An antibody Fv against Suppressor of RPS4-RLD 1

A helical leucine, ringed by side chains from both antibody chains, marks this site on Suppressor of RPS4-RLD 1, from flowering plants. All structures and binding effects here are inferred by computation, not observed.

Target: MESAISERQELAKLCSCRDWSKAIRVLDSLLAQSCVIQDICNRAFCYSKLELHKHVIRDCDKALQLEPTLLQAYILKESEWW

Starting design: VH: QVQLQESGPGLVKPSETLSLTCTVSGGSISSGIYLWGWIRQPPGKGLEWIGSIFLGVSTYYNPSLKSRVTISVDTSKNQFSLKMNSMTAADTAVYYCARIDYSAREGGRRPSLTSFDYWGQGTLVTVSS VL: QSALTQPPSVSGAPGQRVAISCTGSSANIAAFIGVHWYQQLPRTAPKLLIYGNSRRPSGVPDRFSGSQSGTSASLVITGLQPEDEADYFCQSLLFFNLEYVFGTGTKVTVL

Structure prediction before any mutation:
């Protein structure tokens, strides 16, 4: 679907501008369309930038249930304890 | 305590392949969830990450070096290795192996996988004709 | 190319305070996560000094401290001692491709 391609282009722009809240809304829309593990991980990263620690851990745990060797999820979870 | 030691030739001719080995002692390379990495430092200059390996999962490389670098593991010898093709004078550096770990938490949680907590002593590799 | 920029050198007399900055370049700055610091004494391998922006490993004196704000991090050495004369490197991680990036390095001179 071309809307998902357009949303991923907007996501990249929003992250470069550090608009984490809008990036999360785009990721919510993408995840409502399809459960893509990388989108869960990217949403956790955006939550970490907003210091929303419970949301980071929730999304990392979701990603690890689907892919137990996803290094990015372990890194984000550990960074919440720093 | 885990210790790392680099071994390999100190002199490499231009266009040839560098081959280095890191021997891990005081712990098993296959126990736990660690990455094992290579870093280099040209004389008098800064540190450059070359690549790292997550055993049984994936290998990650510096994009500027990716086309000519291979990292591999020999678990039976408790070693991991670096191959770097097409060496030039610009590749002259001290080469370090290191472990990527450091947990901020007590109680046996997974490693942090973000910092280099144990380093080898380094080995100088000179590329000259 | 991704980079973490540090001043080339800083200096101080024994007992003084020095600070070293670590600043991300404009490219991919938003993708970095965590800042770590290493001390490299002359002719030795680097040693982990600070991890997770501000945490000290066991055995590192409390006169070393780290902080992070926005796109910049800082290492502070208080009570500067002659043995602190070394090179100091920051390091971070580009999250999406797991690329480990070192700073340009700072030589600390004790006067």
């Amino acid at each position: 679907m071309e809307s998902a391609i357009s949303e991923r282009q907007e996501l990249a722009k929003l992250c470069s501008c550090r608009d984490w809240s809008k990036a999360i809304r785009v990721l919510d829309s993408l995840l409502a369309q399809s459960c893509v593990i990388q989108d869960i991980c990217n949403r956790a990263f955006c939550y970490s930038k907003l210091e929303l620690h419970k949301h980071v851990i929730r999304d990392c745990d979701k990603a690890l249930q689907l892919e137990p060797t996803l290094l990015q999820a372990y890194i984000l979870k550990e960074s919440e304890w720093w | 305590q885990v210790q790392l030691q680099e071994s390999g030739p100190g002199l490499v001719k231009p266009s040839e392949t560098l081959s280095l080995t890191c021997t891990v002692s005081g712990g098993s390379i296959s126990s736990g969830i660690y990455l094992w990495g290579w870093i280099r430092q040209p004389p008098g200059k800064g540190l450059e990450w070359i690549g790292s390996i997550f055993l049984g999962v994936s290998t990650y490389y510096n994009p500027s070096l990716k086309s000519r670098v291979t990292i591999s593991v020999d678990t039976s010898k408790n070693q991991f290795s670096l191959k770097m093709n097409s060496m030039t004078a610009a590749d002259t550096a001290v080469y370090y192996c290191a472990r990527i770990d450091y947990s901020a938490r007590e109680g046996g949680r997974r490693p942090s996988l973000t910092s280099f907590d144990y380093w080898g002593q380094g080995t100088l590799v000179t590329v000259s004709s | 190319q991704s980079a973490l920029t540090q001043p080339p050198s800083v200096s101080g007399a024994p007992g003084q305070r020095v600070a070293i900055s670590c600043t991300g370049s404009s490219a991919n700055i938003a993708a970095f996560i965590g800042v770590h610091w290493y001390q490299q004494l002359p002719r030795t391998a680097p040693k982990l000094l600070i991890y997770g922006n501000s945490r000290r490993p066991s055995g590192v004196p409390d006169r070393f401290s780290g902080s992070q704000s926005g796109t910049s991090a800082s290492l502070v050495i208080t009570g500067l001692q002659p043995e602190d004369e070394a090179d100091y490197f920051c390091q971070s991680l580009l999250f999406f491709n797991l690329e480990y990036v070192f700073g340009t390095g700072t030589k600390v001179t004790v006067l």

Numbering is sequential along each chain; antibody residues carry VH or VL, and unmarked residues are the target's. The leucine, Leu71, initially meets VH Leu35, VH Phe54, VH Tyr60 and VL Leu98. Each step modifies the best design so far and is compared with it.

With VH tyrosine 60 to histidine, VH serine 112 to arginine, VH leucine 113 to alanine and VL isoleucine 33 to alanine, predicted binding weakens. The alanines give up contact with Ile75 and Leu76 respectively, and the antibody repositions, with VH Arg112 against Ser79. Lost hydrophobic contact may be the cost. The starting design stays.

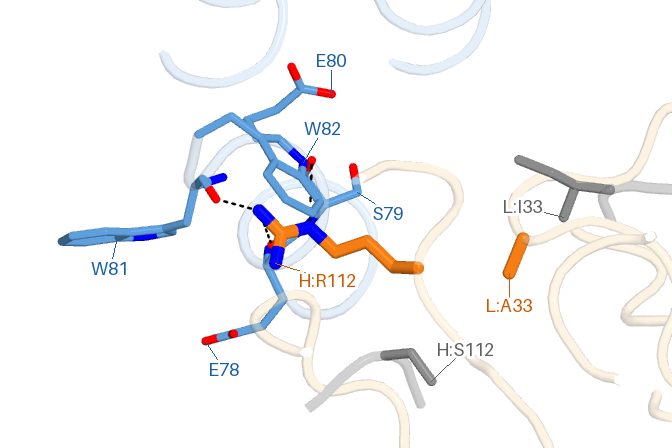
VH serine 112 to arginine and VL isoleucine 33 to alanine near Glu78 and Ser79, with old side chains gray, new ones orange and the target blue. Throughout, dashed lines are the polar contacts of just the one model drawn; the description keeps to bonds found in a majority of the models.

When VH leucine 35 to valine and VL leucine 98 to phenylalanine are introduced, the modelled complex is tighter. VH Val35 keeps Leu71, while the larger VL Phe98 adds Ile75 to Leu71 and Gln72. VH Phe54, VH Leu55 and VH Ser58 also gain contact with Thr69, suggesting a snugger fit. Both swaps carry forward.

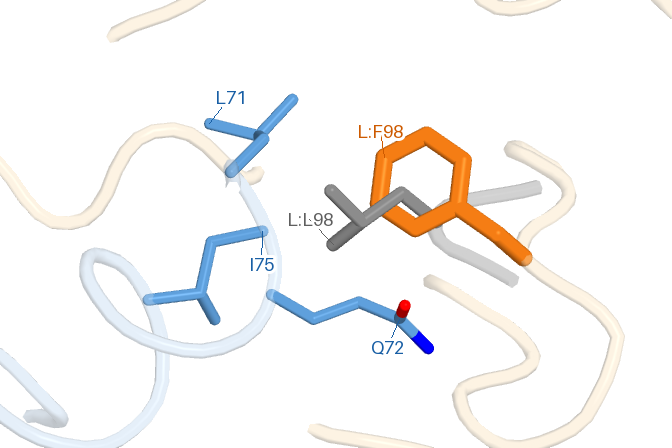
VL leucine 98 to phenylalanine beside Leu71, Gln72 and Ile75.

Swapping VL alanine 30 to glycine, VL glycine 34 to serine, VL phenylalanine 95 to proline and VL phenylalanine 98 to tyrosine greatly weakens predicted binding. No reliable placement emerges. Proline probably cannot replace the VL Phe95 ring, which spans Cys41, Phe45, Gln72 and Leu76.

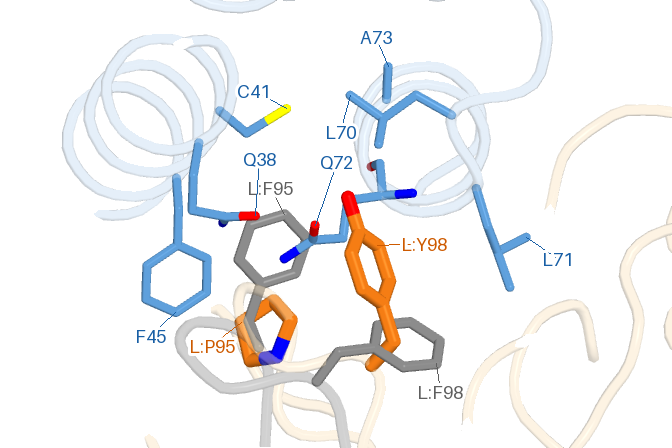
VL phenylalanine 95 to proline and VL phenylalanine 98 to tyrosine near Phe45, Leu71 and Gln72.

With VH leucine 113 to tyrosine and VL phenylalanine 96 to proline in place, expected binding falls steeply, and the docking is uncertain. The leucine normally covers Leu71 and Ile75, and the phenylalanine Cys15, Asn42 and Phe45, so both hydrophobic patches may be disturbed.

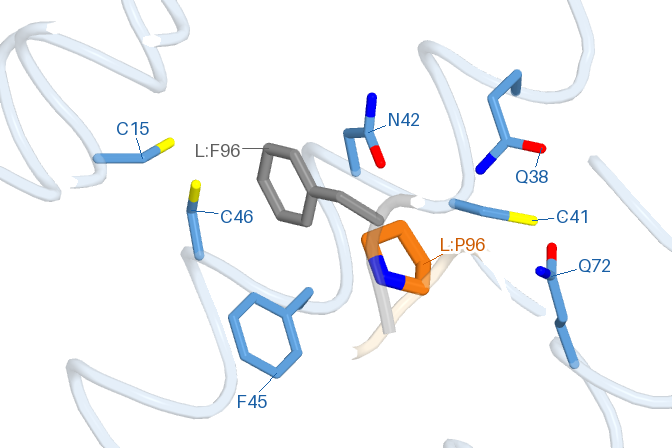
VL phenylalanine 96 to proline near Cys15, Asn42 and Phe45.

The variant with VH serine 58 to asparagine, VL serine 26 to leucine, VL phenylalanine 96 to asparagine and VL phenylalanine 98 to glutamine is predicted to bind far less avidly. Its position is unresolved. Polar amides plausibly make poor substitutes for rings lying against Phe45 and Leu71.

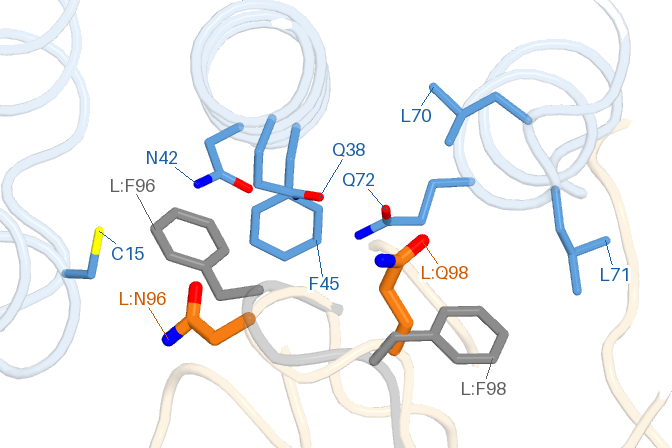
VL phenylalanine 96 to asparagine and VL phenylalanine 98 to glutamine near Phe45 and Leu71.

For VH serine 112 to histidine with VL phenylalanine 96 to valine, computed affinity is severely compromised, with no dependable binding mode. The serine only grazes Ile75. Valine is hydrophobic, but perhaps too short to bridge Cys15 and Phe45.

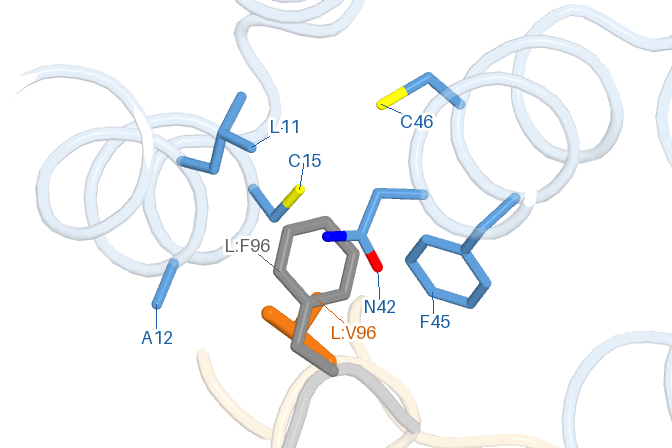
VL phenylalanine 96 to valine near Cys15, Asn42 and Phe45.

With VH phenylalanine 54 to lysine, VH tyrosine 60 to isoleucine, VH arginine 110 to lysine and VL isoleucine 33 to arginine, predicted binding weakens sharply. The antibody reorients. VH Lys54 keeps Leu71 but loses Thr69 and Tyr74, VH Ile60 cannot hydrogen-bond to the Leu71 backbone as tyrosine does, and VH Lys110 drops the salt bridge to Glu78. VL Arg33 leaves Phe45 for Ser79.

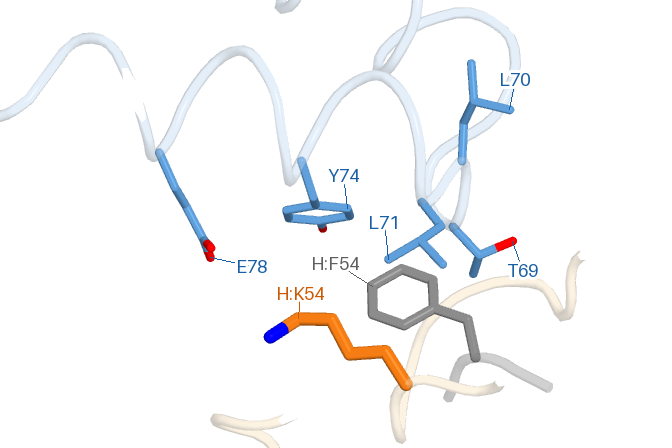
VH phenylalanine 54 to lysine near Thr69, Leu71 and Tyr74.

When VH isoleucine 33 to proline, VL alanine 31 to glycine, VL phenylalanine 32 to methionine and VL tyrosine 100 to arginine are introduced, the modelled complex is much weaker and poorly defined. The original residues contribute contact with Tyr74, a backbone hydrogen bond to Lys49 and otherwise glancing touches. Proline and glycine may change the loops' shapes.

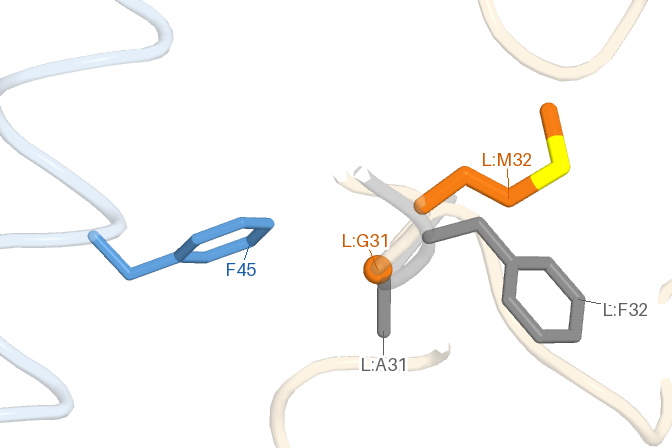
VL phenylalanine 32 to methionine and VL alanine 31 to glycine near Phe45.

Pairing VH phenylalanine 54 to leucine with VL phenylalanine 96 to valine greatly weakens predicted binding. No convincing arrangement forms. Both replacements remain hydrophobic, hinting that ring size or shape matters beside Tyr74, Phe45 or both.

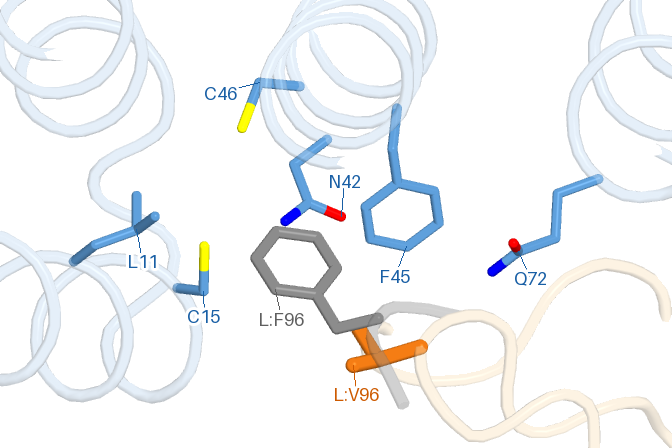
VL phenylalanine 96 to valine near Leu11, Cys15 and Phe45.

With VH threonine 114 to tryptophan and VL phenylalanine 32 to glycine in place, expected binding falls steeply, without a trustworthy placement. The threonine just brushes Ile75, and the phenylalanine bonds to Lys49 through its backbone, so these contacts explain little. Crowding or a loosened loop is possible.

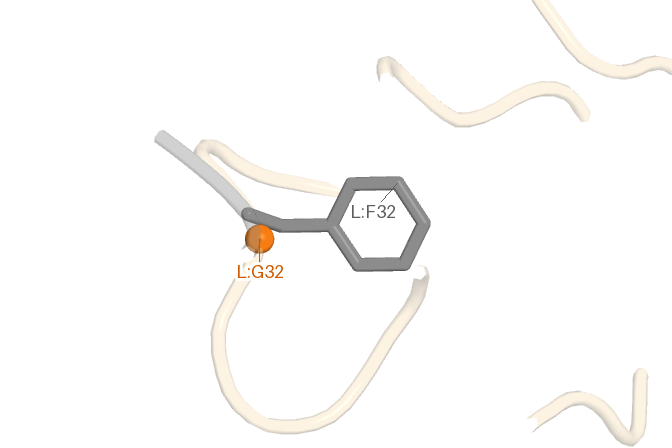
VL phenylalanine 32 to glycine, with no target residue near enough to draw.

The variant with VH valine 35 to tyrosine, VL alanine 30 to serine, VL glycine 34 to arginine and VL phenylalanine 96 to tyrosine is predicted to bind far less avidly. VL Ser30 loses Arg18, Trp20 and Lys49. VL Tyr96 trades Cys15, Asn42 and Phe45 for a backbone hydrogen bond to Gln38. VH Tyr35 holds Leu71 but may crowd VH Phe54, which loses Leu71 and Tyr74.

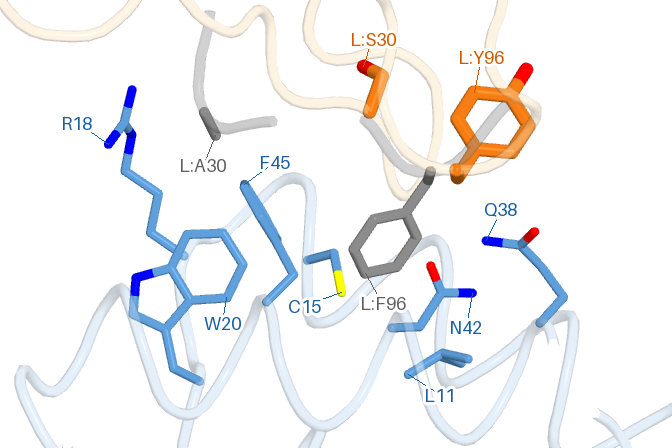
VL phenylalanine 96 to tyrosine and VL alanine 30 to serine near Trp20, Gln38 and Phe45.

For VH arginine 109 to tyrosine, VH leucine 113 to proline, VL glycine 52 to phenylalanine and VL phenylalanine 95 to threonine, computed affinity is severely compromised. The docking is unsettled. Only the leucine and phenylalanine being replaced have steady target contacts, making their lost hydrophobic bulk a likely cause.

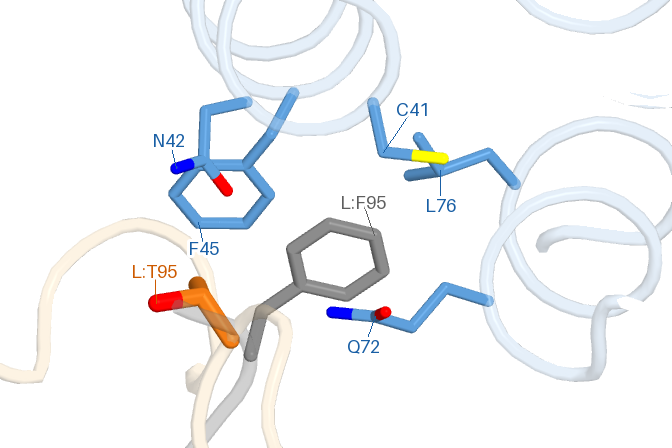
VL phenylalanine 95 to threonine near Phe45, Gln72 and Leu76.

With VH tyrosine 60 to arginine, VH threonine 114 to serine, VL alanine 27 to isoleucine and VL leucine 93 to asparagine, predicted binding weakens sharply, and the complex is ill defined. Charged and polar groups replace the residues covering Leu71 and Ile75, probably a poor match for those nonpolar surfaces.

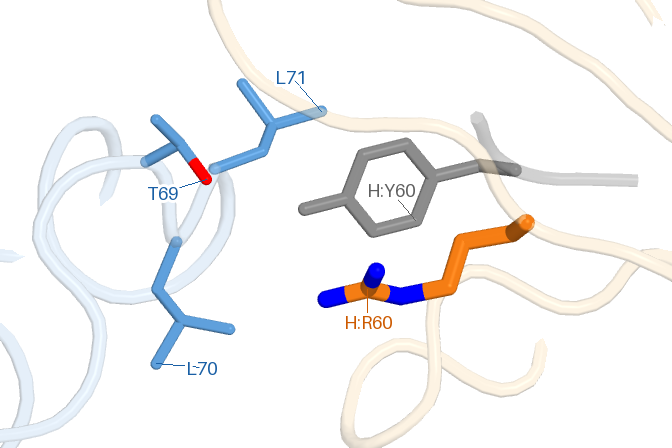
VH tyrosine 60 to arginine near Thr69, Leu70 and Leu71.

When VH isoleucine 33 to methionine, VH tyrosine 60 to arginine, VL leucine 93 to methionine and VL phenylalanine 95 to tyrosine are introduced, the modelled complex is much weaker. The methionines retain Tyr74 and Ile75 respectively, but VL Tyr95 loses Cys41. The antibody moves, and VH Arg60 and VH Val35 both leave Leu71, which may be the main cost.

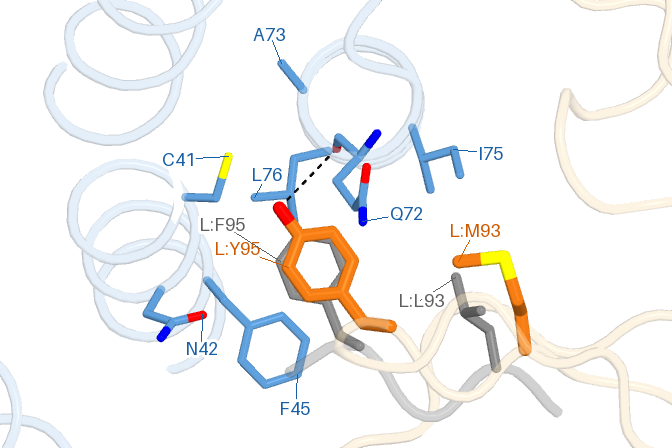
VL phenylalanine 95 to tyrosine and VL leucine 93 to methionine near Phe45, Gln72 and Ile75.

Swapping VH proline 111 to arginine, VL isoleucine 29 to threonine, VL arginine 55 to aspartate and VL phenylalanine 98 to isoleucine strengthens predicted binding. VH Arg111 forms a salt bridge with Glu78, which proline only skims, while VL Thr29 and VL Ser26 gain hydrogen bonds to Arg18. VL Ile98 keeps Leu71 and Gln72, and VL Asp55 makes no steady contact. The polar gains may outweigh losing the VL Phe98 contact with Ile75 and backbone bonds from VL Phe32 and VL Phe95. All four swaps carry forward.

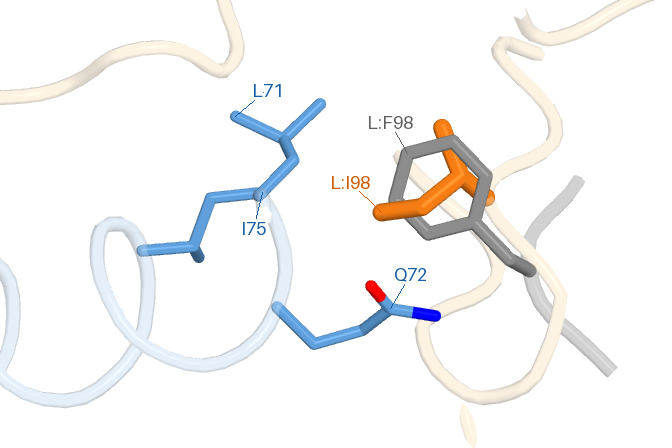
VL phenylalanine 98 to isoleucine beside Leu71, Gln72 and Ile75.

With VH isoleucine 33 to asparagine, VH valine 35 to serine, VH phenylalanine 54 to methionine and VH tyrosine 60 to phenylalanine in place, expected binding falls steeply. The polar newcomers release Tyr74 and Leu71 respectively, VH Met54 keeps only Leu71, and VH Phe60 lacks the hydroxyl that bonds to the Leu71 backbone. The grip around Thr69 and Tyr74 seems to unravel.

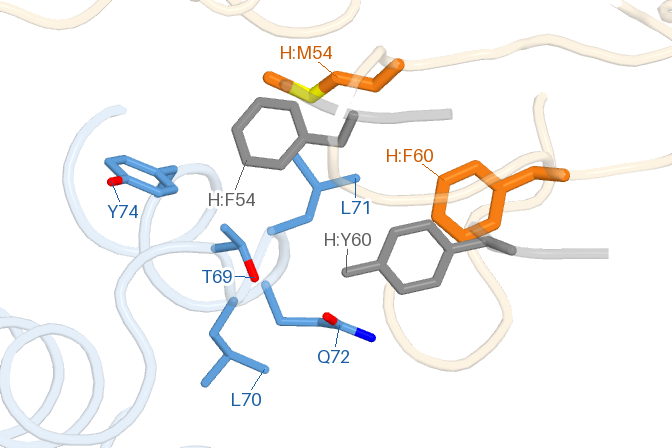
VH phenylalanine 54 to methionine and VH tyrosine 60 to phenylalanine near Thr69, Leu71 and Tyr74.

The overall best has VH Val35, VH Arg111, VL Thr29, VL Asp55 and VL Ile98. It is predicted to bind far better than the start, with moderate confidence in its interface.

Final design: VH: QVQLQESGPGLVKPSETLSLTCTVSGGSISSGIYVWGWIRQPPGKGLEWIGSIFLGVSTYYNPSLKSRVTISVDTSKNQFSLKMNSMTAADTAVYYCARIDYSAREGGRRRSLTSFDYWGQGTLVTVSS VL: QSALTQPPSVSGAPGQRVAISCTGSSANTAAFIGVHWYQQLPRTAPKLLIYGNSDRPSGVPDRFSGSQSGTSASLVITGLQPEDEADYFCQSLLFFNIEYVFGTGTKVTVL

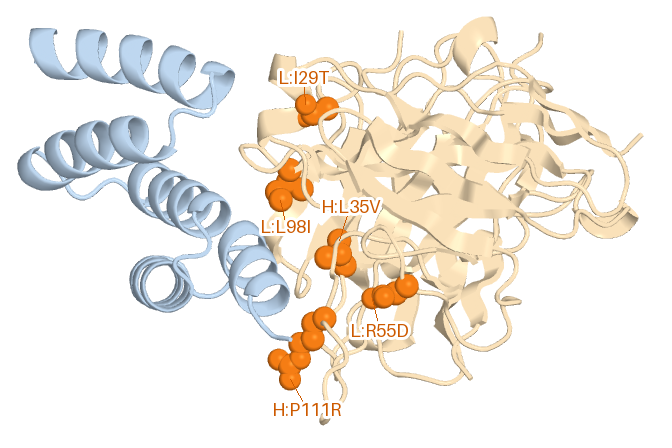
The final complex, with the target pale blue, the antibody pale orange and side chains that differ from the start as orange spheres.

The predictions favor hydrophobic cover for Leu71, Tyr74 and Ile75: valine at VH 35, phenylalanine at VH 54, leucine at VH 113 and VL 93, and isoleucine or phenylalanine at VL 98. They favor phenylalanines at VL 95 and VL 96 against Phe45, and tyrosine at VH 60, whose ring and hydroxyl both engage Leu71. Polar partners suit the rim: VH Ser58 for Thr69, VH Arg111 for Glu78, and VL Ser26 and VL Thr29 for Arg18. Because swaps always come in groups, each preference is an inference. The predictions argue against shrinking the central rings at VH 54, VH 60, VL 95 and VL 96, putting charges or amides against the hydrophobic core, and introducing proline or glycine into contacting loops.